Q: A helical tyrosine sits between an aromatic patch and a proline-bearing loop on our target, a polymerase beta nucleotidyltransferase domain-containing protein. How does the starting nanobody meet that site?

Target: MISEKDKEIIIKYSKKYNVSSVILFGSSTRNDRESNDIDIGVKGIEPGLFFDFYAELYKNLSKPVDLIDLSKKSLFSKLVEKRGIRIYGCSCYR

Starting binder: QVQLQESGGGLVQAGGSLRLSCAVSGSDFSRYRFGWYRQAPGKQREFVASINLIDLASYRDSVKGRFTISRDNAKNTVYLQMNSLKPEDTAVYYCNAKTFPAGYGGERPDYWGQGTQVTVSS

Here is the predicted structure of the unmutated complex.
């Protein structure tokens, strides 16, 4: 699981970039051991801002970051949304 | 599979510099995020620096401004330039590779080299 400081940083930049939601996935969701990285899915970000958001997270978080854009439909994106832990925003779709 | 071979470690005086290299073979170099980690005797392995597939770099706070991670896609090599070295930088340094999470299967295994010793004398 990620630290409270890293979670606060993610929420700060999620608000700055006006994203709809942020989901943790992969080893970052495990409670039984420390993770060597932070795996993050983002939904509802303006496409031109994606890499700026990624750079802010990469620079400011305590561990290496993998960021994926969940707006791109794939089996992997669906698994992230289904199995991941939402830390920002809501699951607003019908 | 990917294989990692570190080199460039050695003995250096405090304030000195070393450049570590990580030669990468066995897979598509451009698909990986690379990192450097270090482990001193009796301590846990700790993050030092990383570079992803779009050249974003991140650093441990204690090495920011002193260390620079880079990569050369033509040579399939990752580098760690270490300047202004301090005795507390003494450790075995490990190169790490991991695929981006849009990969195959459920698990994304880390690949590690065997390490190279860096010793900084005071």
């Amino acid at each position: 699981m990620i630290s409270e400081k890293d979670k606060e940083i993610i929420i700060k930049y999620s608000k700055k970039y006006n994203v709809s939601s942020v989901i943790l996935f992969g080893s970052s969701t495990r409670n039984d051991r420390e993770s060597n990285d932070i795996d993050i899915g983002v939904k509802g970000i303006e496409p031109g801002l994606f890499f700026d958001f990624y750079a802010e997270l990469y620079k400011n978080l305590s561990k290496p970051v993998d960021l994926i854009d969940l707006s791109k439909k794939s089996l992997f994106s669906k698994l992230v949304e289904k199995r991941g832990i939402r830390i920002y925003g809501c699951s607003c779709y019908r | 599979q990917v294989q990692l071979q570190e080199s460039g470690g050695g003995l250096v005086q405090a304030g000195g510099s070393l450049r570590l290299s990580c030669a990468v073979s066995g897979s598509d170099f451009s698909r990986y995020r690379f990192g450097w980690y270090r482990q001193a005797p009796g301590k846990q392995r700790e993050f030092v620096a990383s570079i992803n597939l779009i050249d974003l770099a991140s650093y441990r706070d204690s090495v920011k401004g002193r260390f620079t991670i880079s990569r050369d896609n033509a040579k399939n090599t990752v580098y760690l330039q270490m300047n202004s070295l301090k005795p507390e930088d003494t450790a075995v340094y490990y190169c790490n590779a991991k695929t981006f999470p849009a990969g195959y299967g459920g698990e994304r295994p880390d690949y590690w080299g065997q390490g190279t010793q860096v010793t900084v004398s005071s």

A: The structures and binding effects here are all computational predictions, with no experimental measurements behind them. Numbering is sequential along each chain, not by an antibody scheme.

That tyrosine is target Y58. The binder's CDR2 surrounds it with S50, N52, L56 and S58, while binder I54 lies against target F51 and Y54. Binder R33 in CDR1, with K98 and R108 in CDR3, pairs with an acidic cluster of target D37, D39 and D66. Binder F100 and P101 cover target I68.

Q: What happens with S50P+P101I+R108G?

A: This candidate scores far below the start. Binder S50 normally hydrogen-bonds to target Y58, P101 rests on target F25, D66 and I68, and R108 forms salt bridges with target D39 and D66. The swaps remove a hydroxyl, a rigid ring and a charge, but without a reliable pose the cause is uncertain.

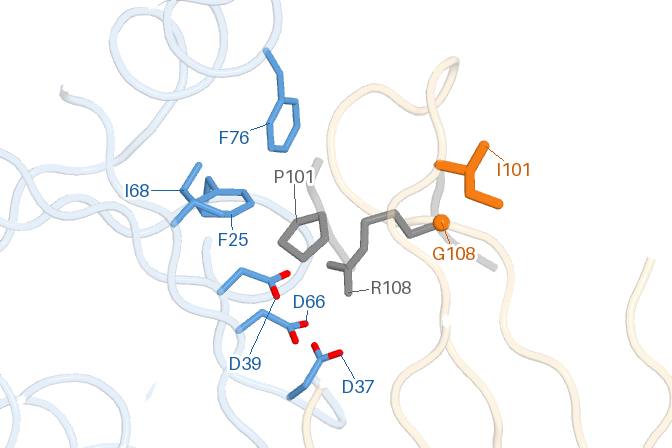
P101I+R108G overlaid on the earlier pose near target F25, D39, D66 and I68, with old side chains gray, new ones orange and target residues blue. The close-ups each come from a single predicted structure, whose polar contacts are dashed; a bond that most other predictions lack is treated as absent in the text.

Q: And S50Y+I51M+I54M, all in CDR2?

A: It is predicted to impair binding severely, and its placement is unresolved. Tyrosine may be too bulky for the space binder S50 occupies beside target Y58 and P64. Either methionine could also contribute, particularly the one replacing binder I54 against the target's aromatic rings.

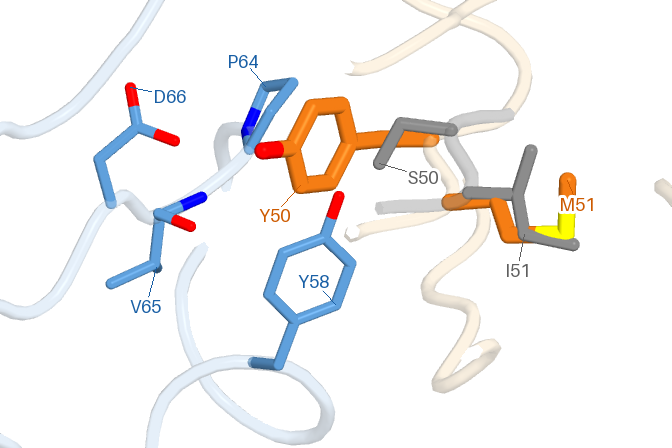
S50Y+I51M overlaid on the earlier pose beside target Y58 and P64.

Q: How does R33K+S58P+P101S fare?

A: It is far inferior by the score, with no dependable pose. Binder R33 bridges target D37 and D66, and lysine keeps the charge without arginine's broad hydrogen-bonding group. Proline also removes the binder S58 hydroxyl near target Y58, and serine may loosen CDR3.

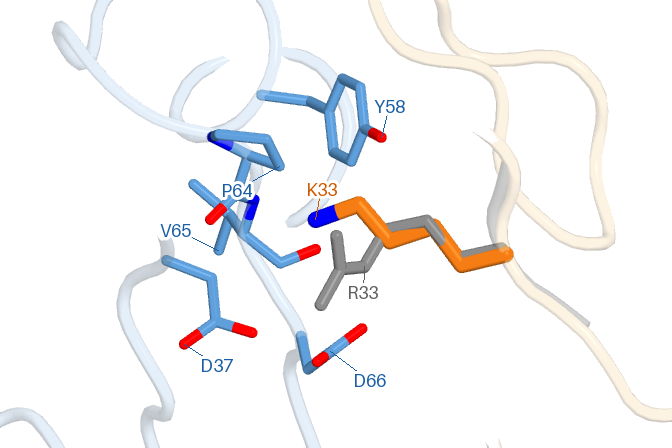
R33K overlaid on the earlier pose among target D37, Y58, P64 and D66.

Q: What about L56F+K98I+P101D?

A: That combination is expected to hurt greatly. The new contacts are uncertain, but isoleucine cannot keep binder K98's salt bridge to target D37, and an aspartate at binder position 101 could repel target D66. The effect of L56F, against the target helix, cannot be separated out.

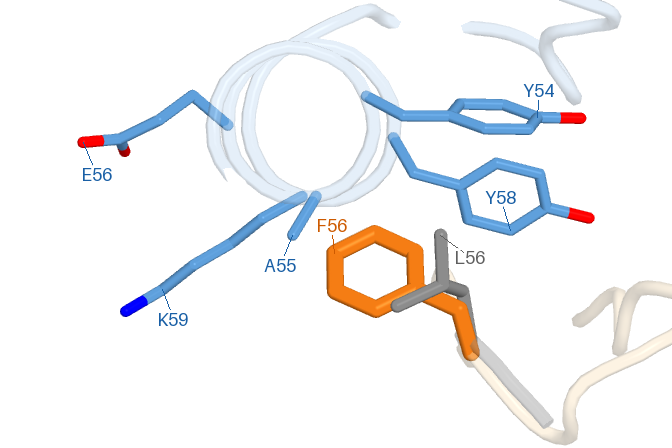
L56F overlaid on the earlier pose along target Y54, A55 and Y58.

Q: And L56S+S58R+K98N?

A: It scores far below the start and finds no convincing pose. Binder L56 covers target Y54, A55 and Y58, where serine would offer little nonpolar surface. The other swaps put a long side chain beside target Y58 and remove the charge facing target D37.

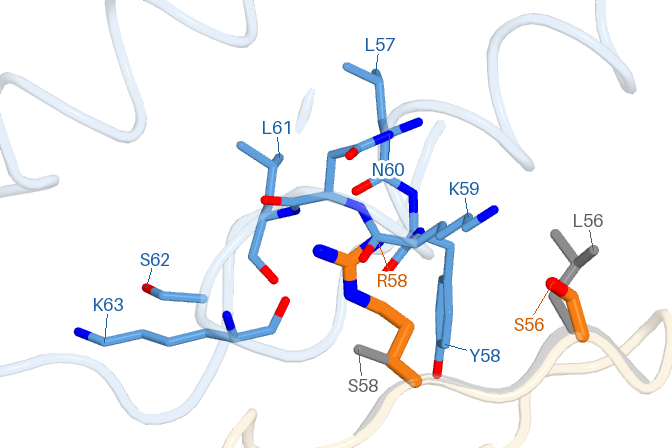
S58R+L56S overlaid on the earlier pose near target Y58, K59 and S62.

Q: What does A57T+G105V do?

A: It is predicted to improve binding and becomes the incumbent, the design that later swaps build on. Binder G105 has no stable contact, whereas valine reaches target F76, L79, V80 and R83. Binder T57 only grazes the helix. Elsewhere, binder E107 gains a salt bridge to target R30, and binder F100 leaves target Y54. Covering the new, largely hydrophobic patch is a plausible cause, though neither swap is isolated.

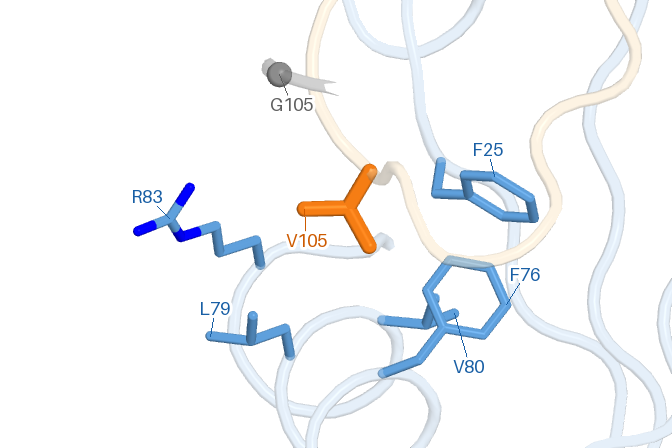
G105V near target F76, L79, V80 and R83, with the old binder overlaid on the new pose.

Q: From there, how does L56F+S58A+V105Y compare?

A: It is superior by the score, and all three swaps carry forward. Binder F56 covers the same helix residues as leucine, and A58 still touches target Y58 but loses serine's hydrogen bond to its backbone. Binder Y105 adds target F25, and binder F100 regains target Y54. The broader rings may fit these surfaces more fully.

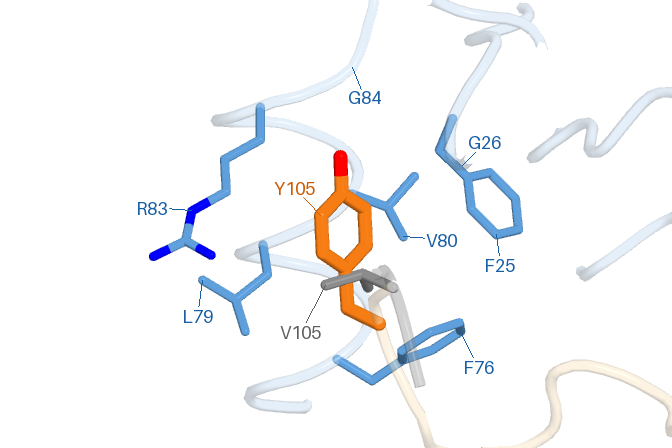
V105Y among target F25, F76, L79, V80 and R83.

Q: What about I54F+F100Y+A102E?

A: This candidate is predicted to boost binding and takes over as incumbent. Binder Y100 trades contact with target D66 for L67, hydrogen-bonding to that residue's backbone, which may anchor the ring. Binder F54 keeps target F51 and Y54, and E102 just brushes target I68. Binder F56 now reaches target F51, while Y105 loses target F25 and L79. The gain belongs to the set as a whole.

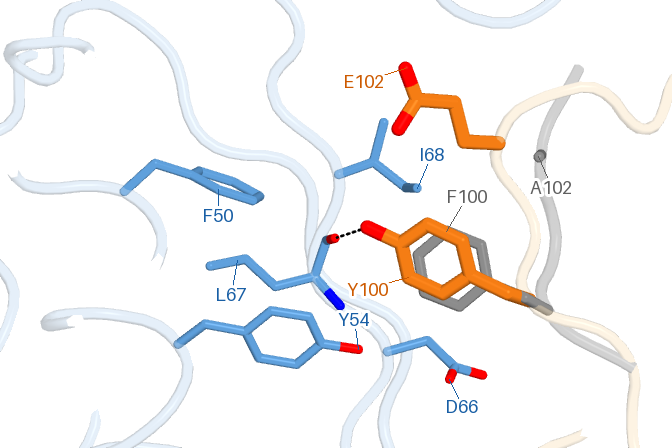
F100Y+A102E beside target Y54, D66, L67 and I68.

Q: And R33K+F56Y+Y104M?

A: It scores far below the incumbent, with no trustworthy pose. As before, lysine may not reproduce binder R33's reach across target D37 and D66. However, F56Y also adds a hydroxyl against the helix, and Y104M removes a ring at the edge of target F76.

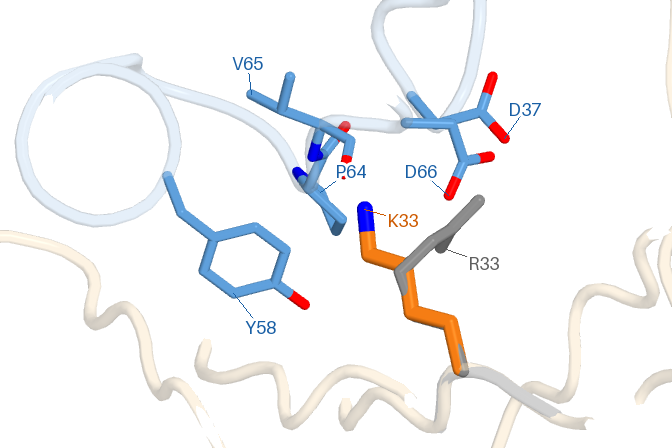
R33K overlaid on the earlier pose near target D37, P64 and D66.

Q: How does A58P+Y100N+D110N come out?

A: It is predicted to diminish binding sharply, and its contacts cannot be assigned. Asparagine is probably too short to replace binder Y100 across target Y54, L67 and I68, and proline may distort CDR2. Any benefit from removing binder D110's negative charge near target D37 is hidden.

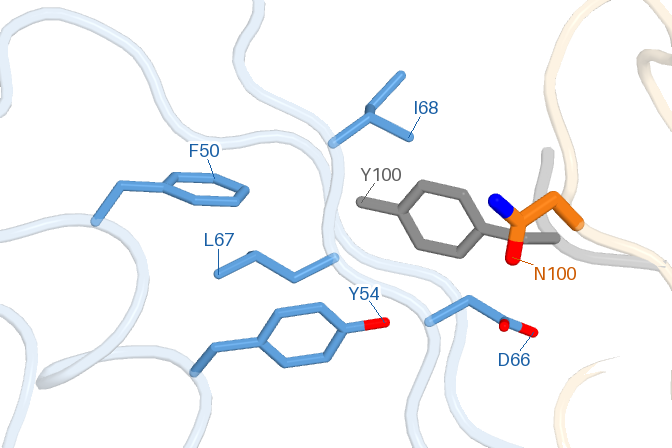
Y100N with target Y54, L67 and I68.

Q: What about F56L+T57A+Y100L?

A: It is far inferior by the score. Binder L56 loses target F51, and L100 holds no lasting contact, giving up tyrosine's packing and its hydrogen bond to target L67. Binder position 57 stays peripheral, so the contacts point mainly to the missing rings.

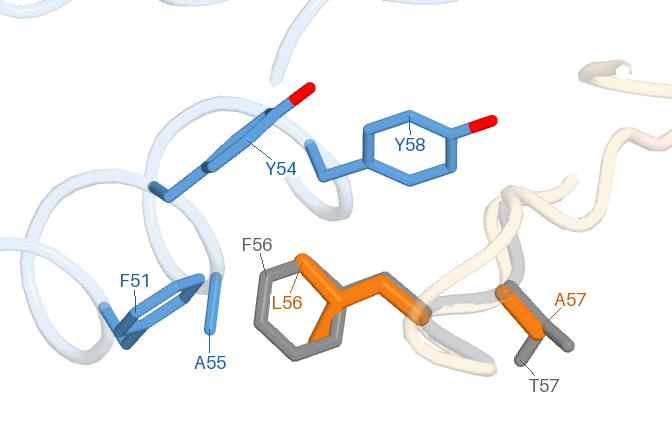
F56L+T57A along target F51, Y54, A55 and Y58.

Q: And N52G+F56P+Y100L?

A: This set is expected to hurt badly. Binder P56 falls short of target F51, L100 merely skims target D66, and binder F54 loses target Y54. The backbones of binder G52 and L53 gain hydrogen bonds to target Y58 and Y54, respectively, apparently too little to replace the aromatic packing.

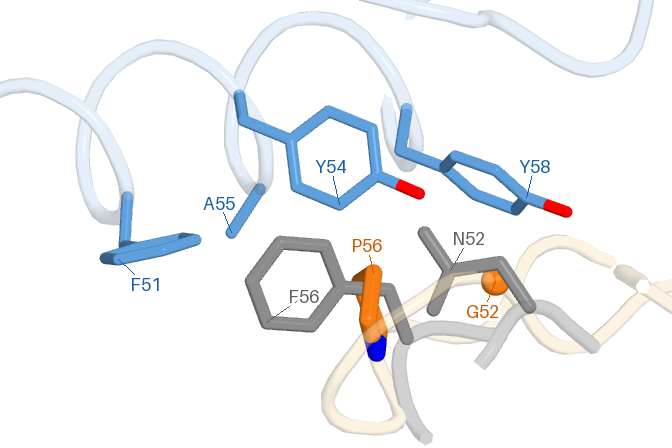
F56P+N52G beside target F51, Y54 and Y58.

Q: What does R33Q+T99R+P101W do?

A: It scores below the incumbent. Binder Q33 hydrogen-bonds to target Y58 but gives up the salt bridges to target D37 and D66. Binder W101 keeps proline's partners, reaches target F76 and hydrogen-bonds to target D39, while R99 hardly engages. The lost charge pairing may outweigh the added surface.

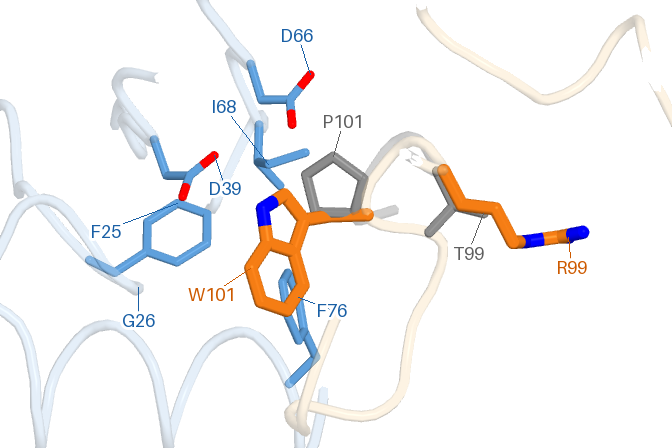
P101W+T99R near target F25, D39, D66, I68 and F76.

Q: How about E107D+D110N?

A: It scores about level with the incumbent, which stays. Binder position 107 has no persistent target contact with either side chain. Binder N110 removes a like charge near target D37, so that repulsion seems to cost little.

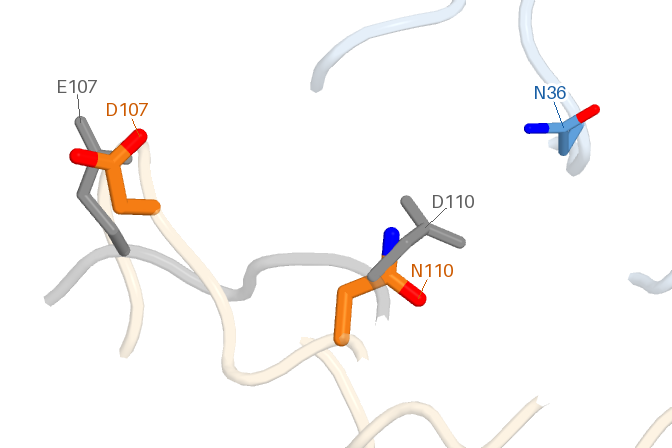
D110N+E107D with target N36.

Q: What happens with just F56L+Y100L?

A: The pair is predicted to impair binding. Binder L56 again loses target F51, and L100 only brushes target Y54 and D66, with no bond to L67. This supports keeping the rings without showing which matters more. The drop is smaller than when T57A is included, a difference the contacts do not clearly explain.

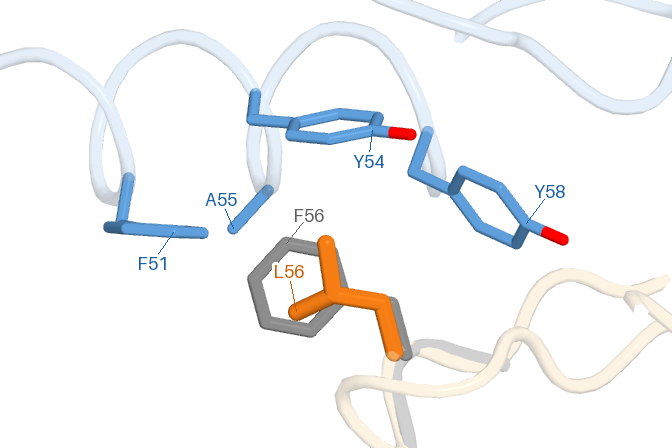
F56L against target F51, Y54, A55 and Y58.

Q: And S50T+P101G?

A: It scores far below the incumbent. Binder T50 preserves serine's hydrogen bond to target Y58 and its contact with P64. Binder G101, however, loses target F25 and D66 and scarcely meets I68. That makes the loss of proline's surface and stiffness the likelier cause, though threonine is not cleared.

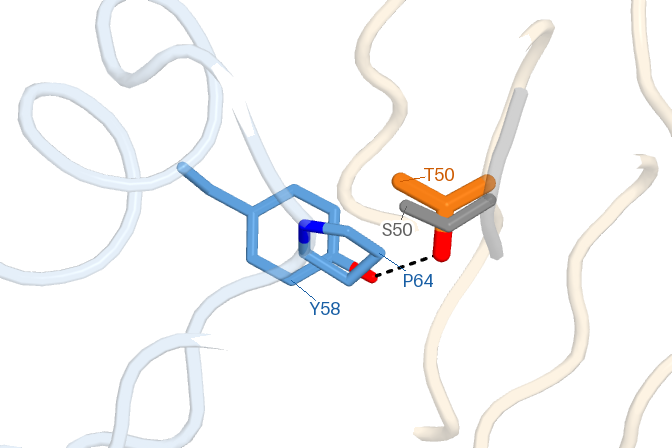
S50T beside target Y58 and P64.

Q: How does S50G+Y100R compare?

A: It is predicted to diminish binding greatly. Binder G50 loses the hydrogen bond to target Y58, R100 finds no stable partner, and binder R33 stops resting against target Y58 and P64. Even with target D66 nearby, a positive charge seems a poor substitute for the ring.

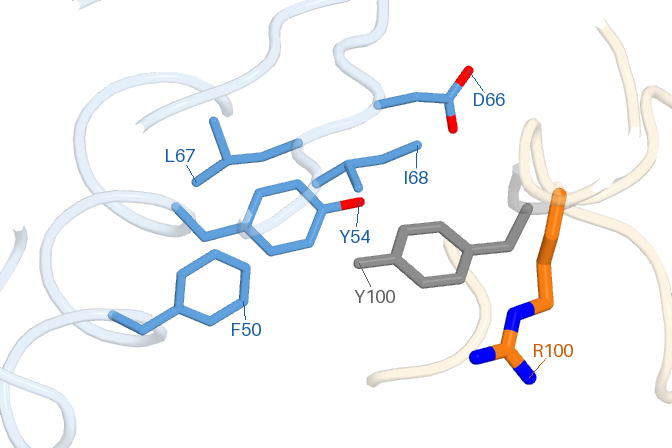
Y100R near target Y54, D66, L67 and I68.

Q: What about R33I+E102L?

A: It is far inferior by the score and cannot be placed reliably. Isoleucine cannot form binder R33's salt bridges to target D37 and D66. Binder E102 has only marginal contact, so losing the arginine is the more plausible cause, although the swaps are not separated.

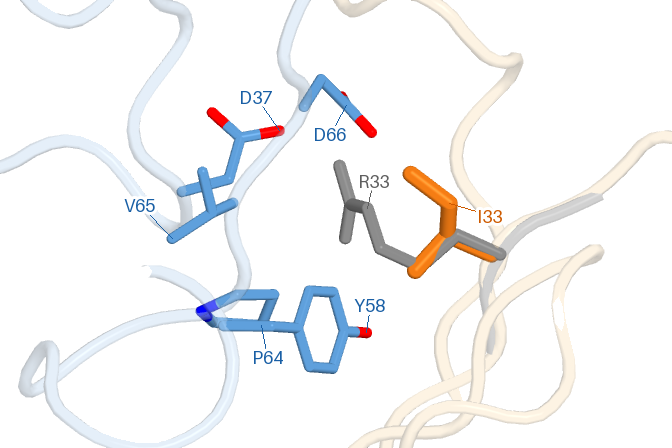
R33I overlaid on the earlier pose among target D37, Y58, P64 and D66.

Q: Which design comes out best overall?

A: The one carrying I54F+L56F+A57T+S58A+F100Y+A102E+G105Y. It scores far above the start, and its interface is predicted with confidence.

Final binder: QVQLQESGGGLVQAGGSLRLSCAVSGSDFSRYRFGWYRQAPGKQREFVASINLFDFTAYRDSVKGRFTISRDNAKNTVYLQMNSLKPEDTAVYYCNAKTYPEGYYGERPDYWGQGTQVTVSS

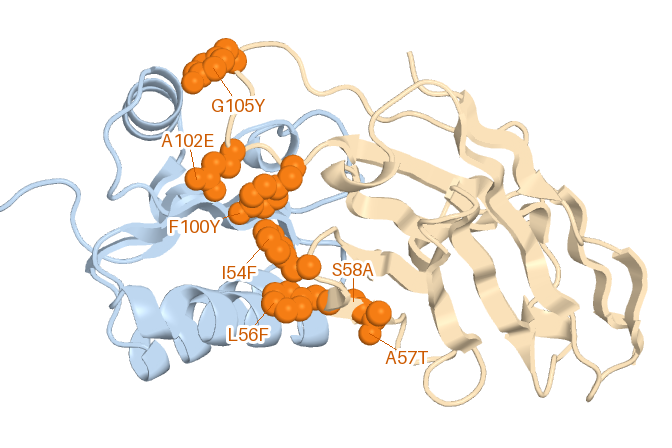
The whole final complex, with the target pale blue, the binder pale orange and side chains that differ from the start as orange spheres.

Q: So what does this target want from a binder?

A: The predictions favor aromatic packing beside a set of salt bridges. Binder F54 and F56 cover the target helix from F51 to Y58, and a small hydroxyl side chain at binder position 50 bonds to target Y58. In CDR3, Y100 supplies both a ring and a hydrogen bond to the target L67 backbone, while P101 sits on target F25, D66 and I68. Binder R33, K98 and R108 meet the target's acidic cluster. A larger residue at binder position 105 accompanies two gains, though it is not among the main final contacts.

The predictions disfavor candidates that replace binder R33, remove the other charges facing that cluster, give up the ring at position 100, put glycine, serine or aspartate at 101, or introduce proline into CDR2. Because the swaps come in groups, each of these preferences is an inference from the pattern across candidates.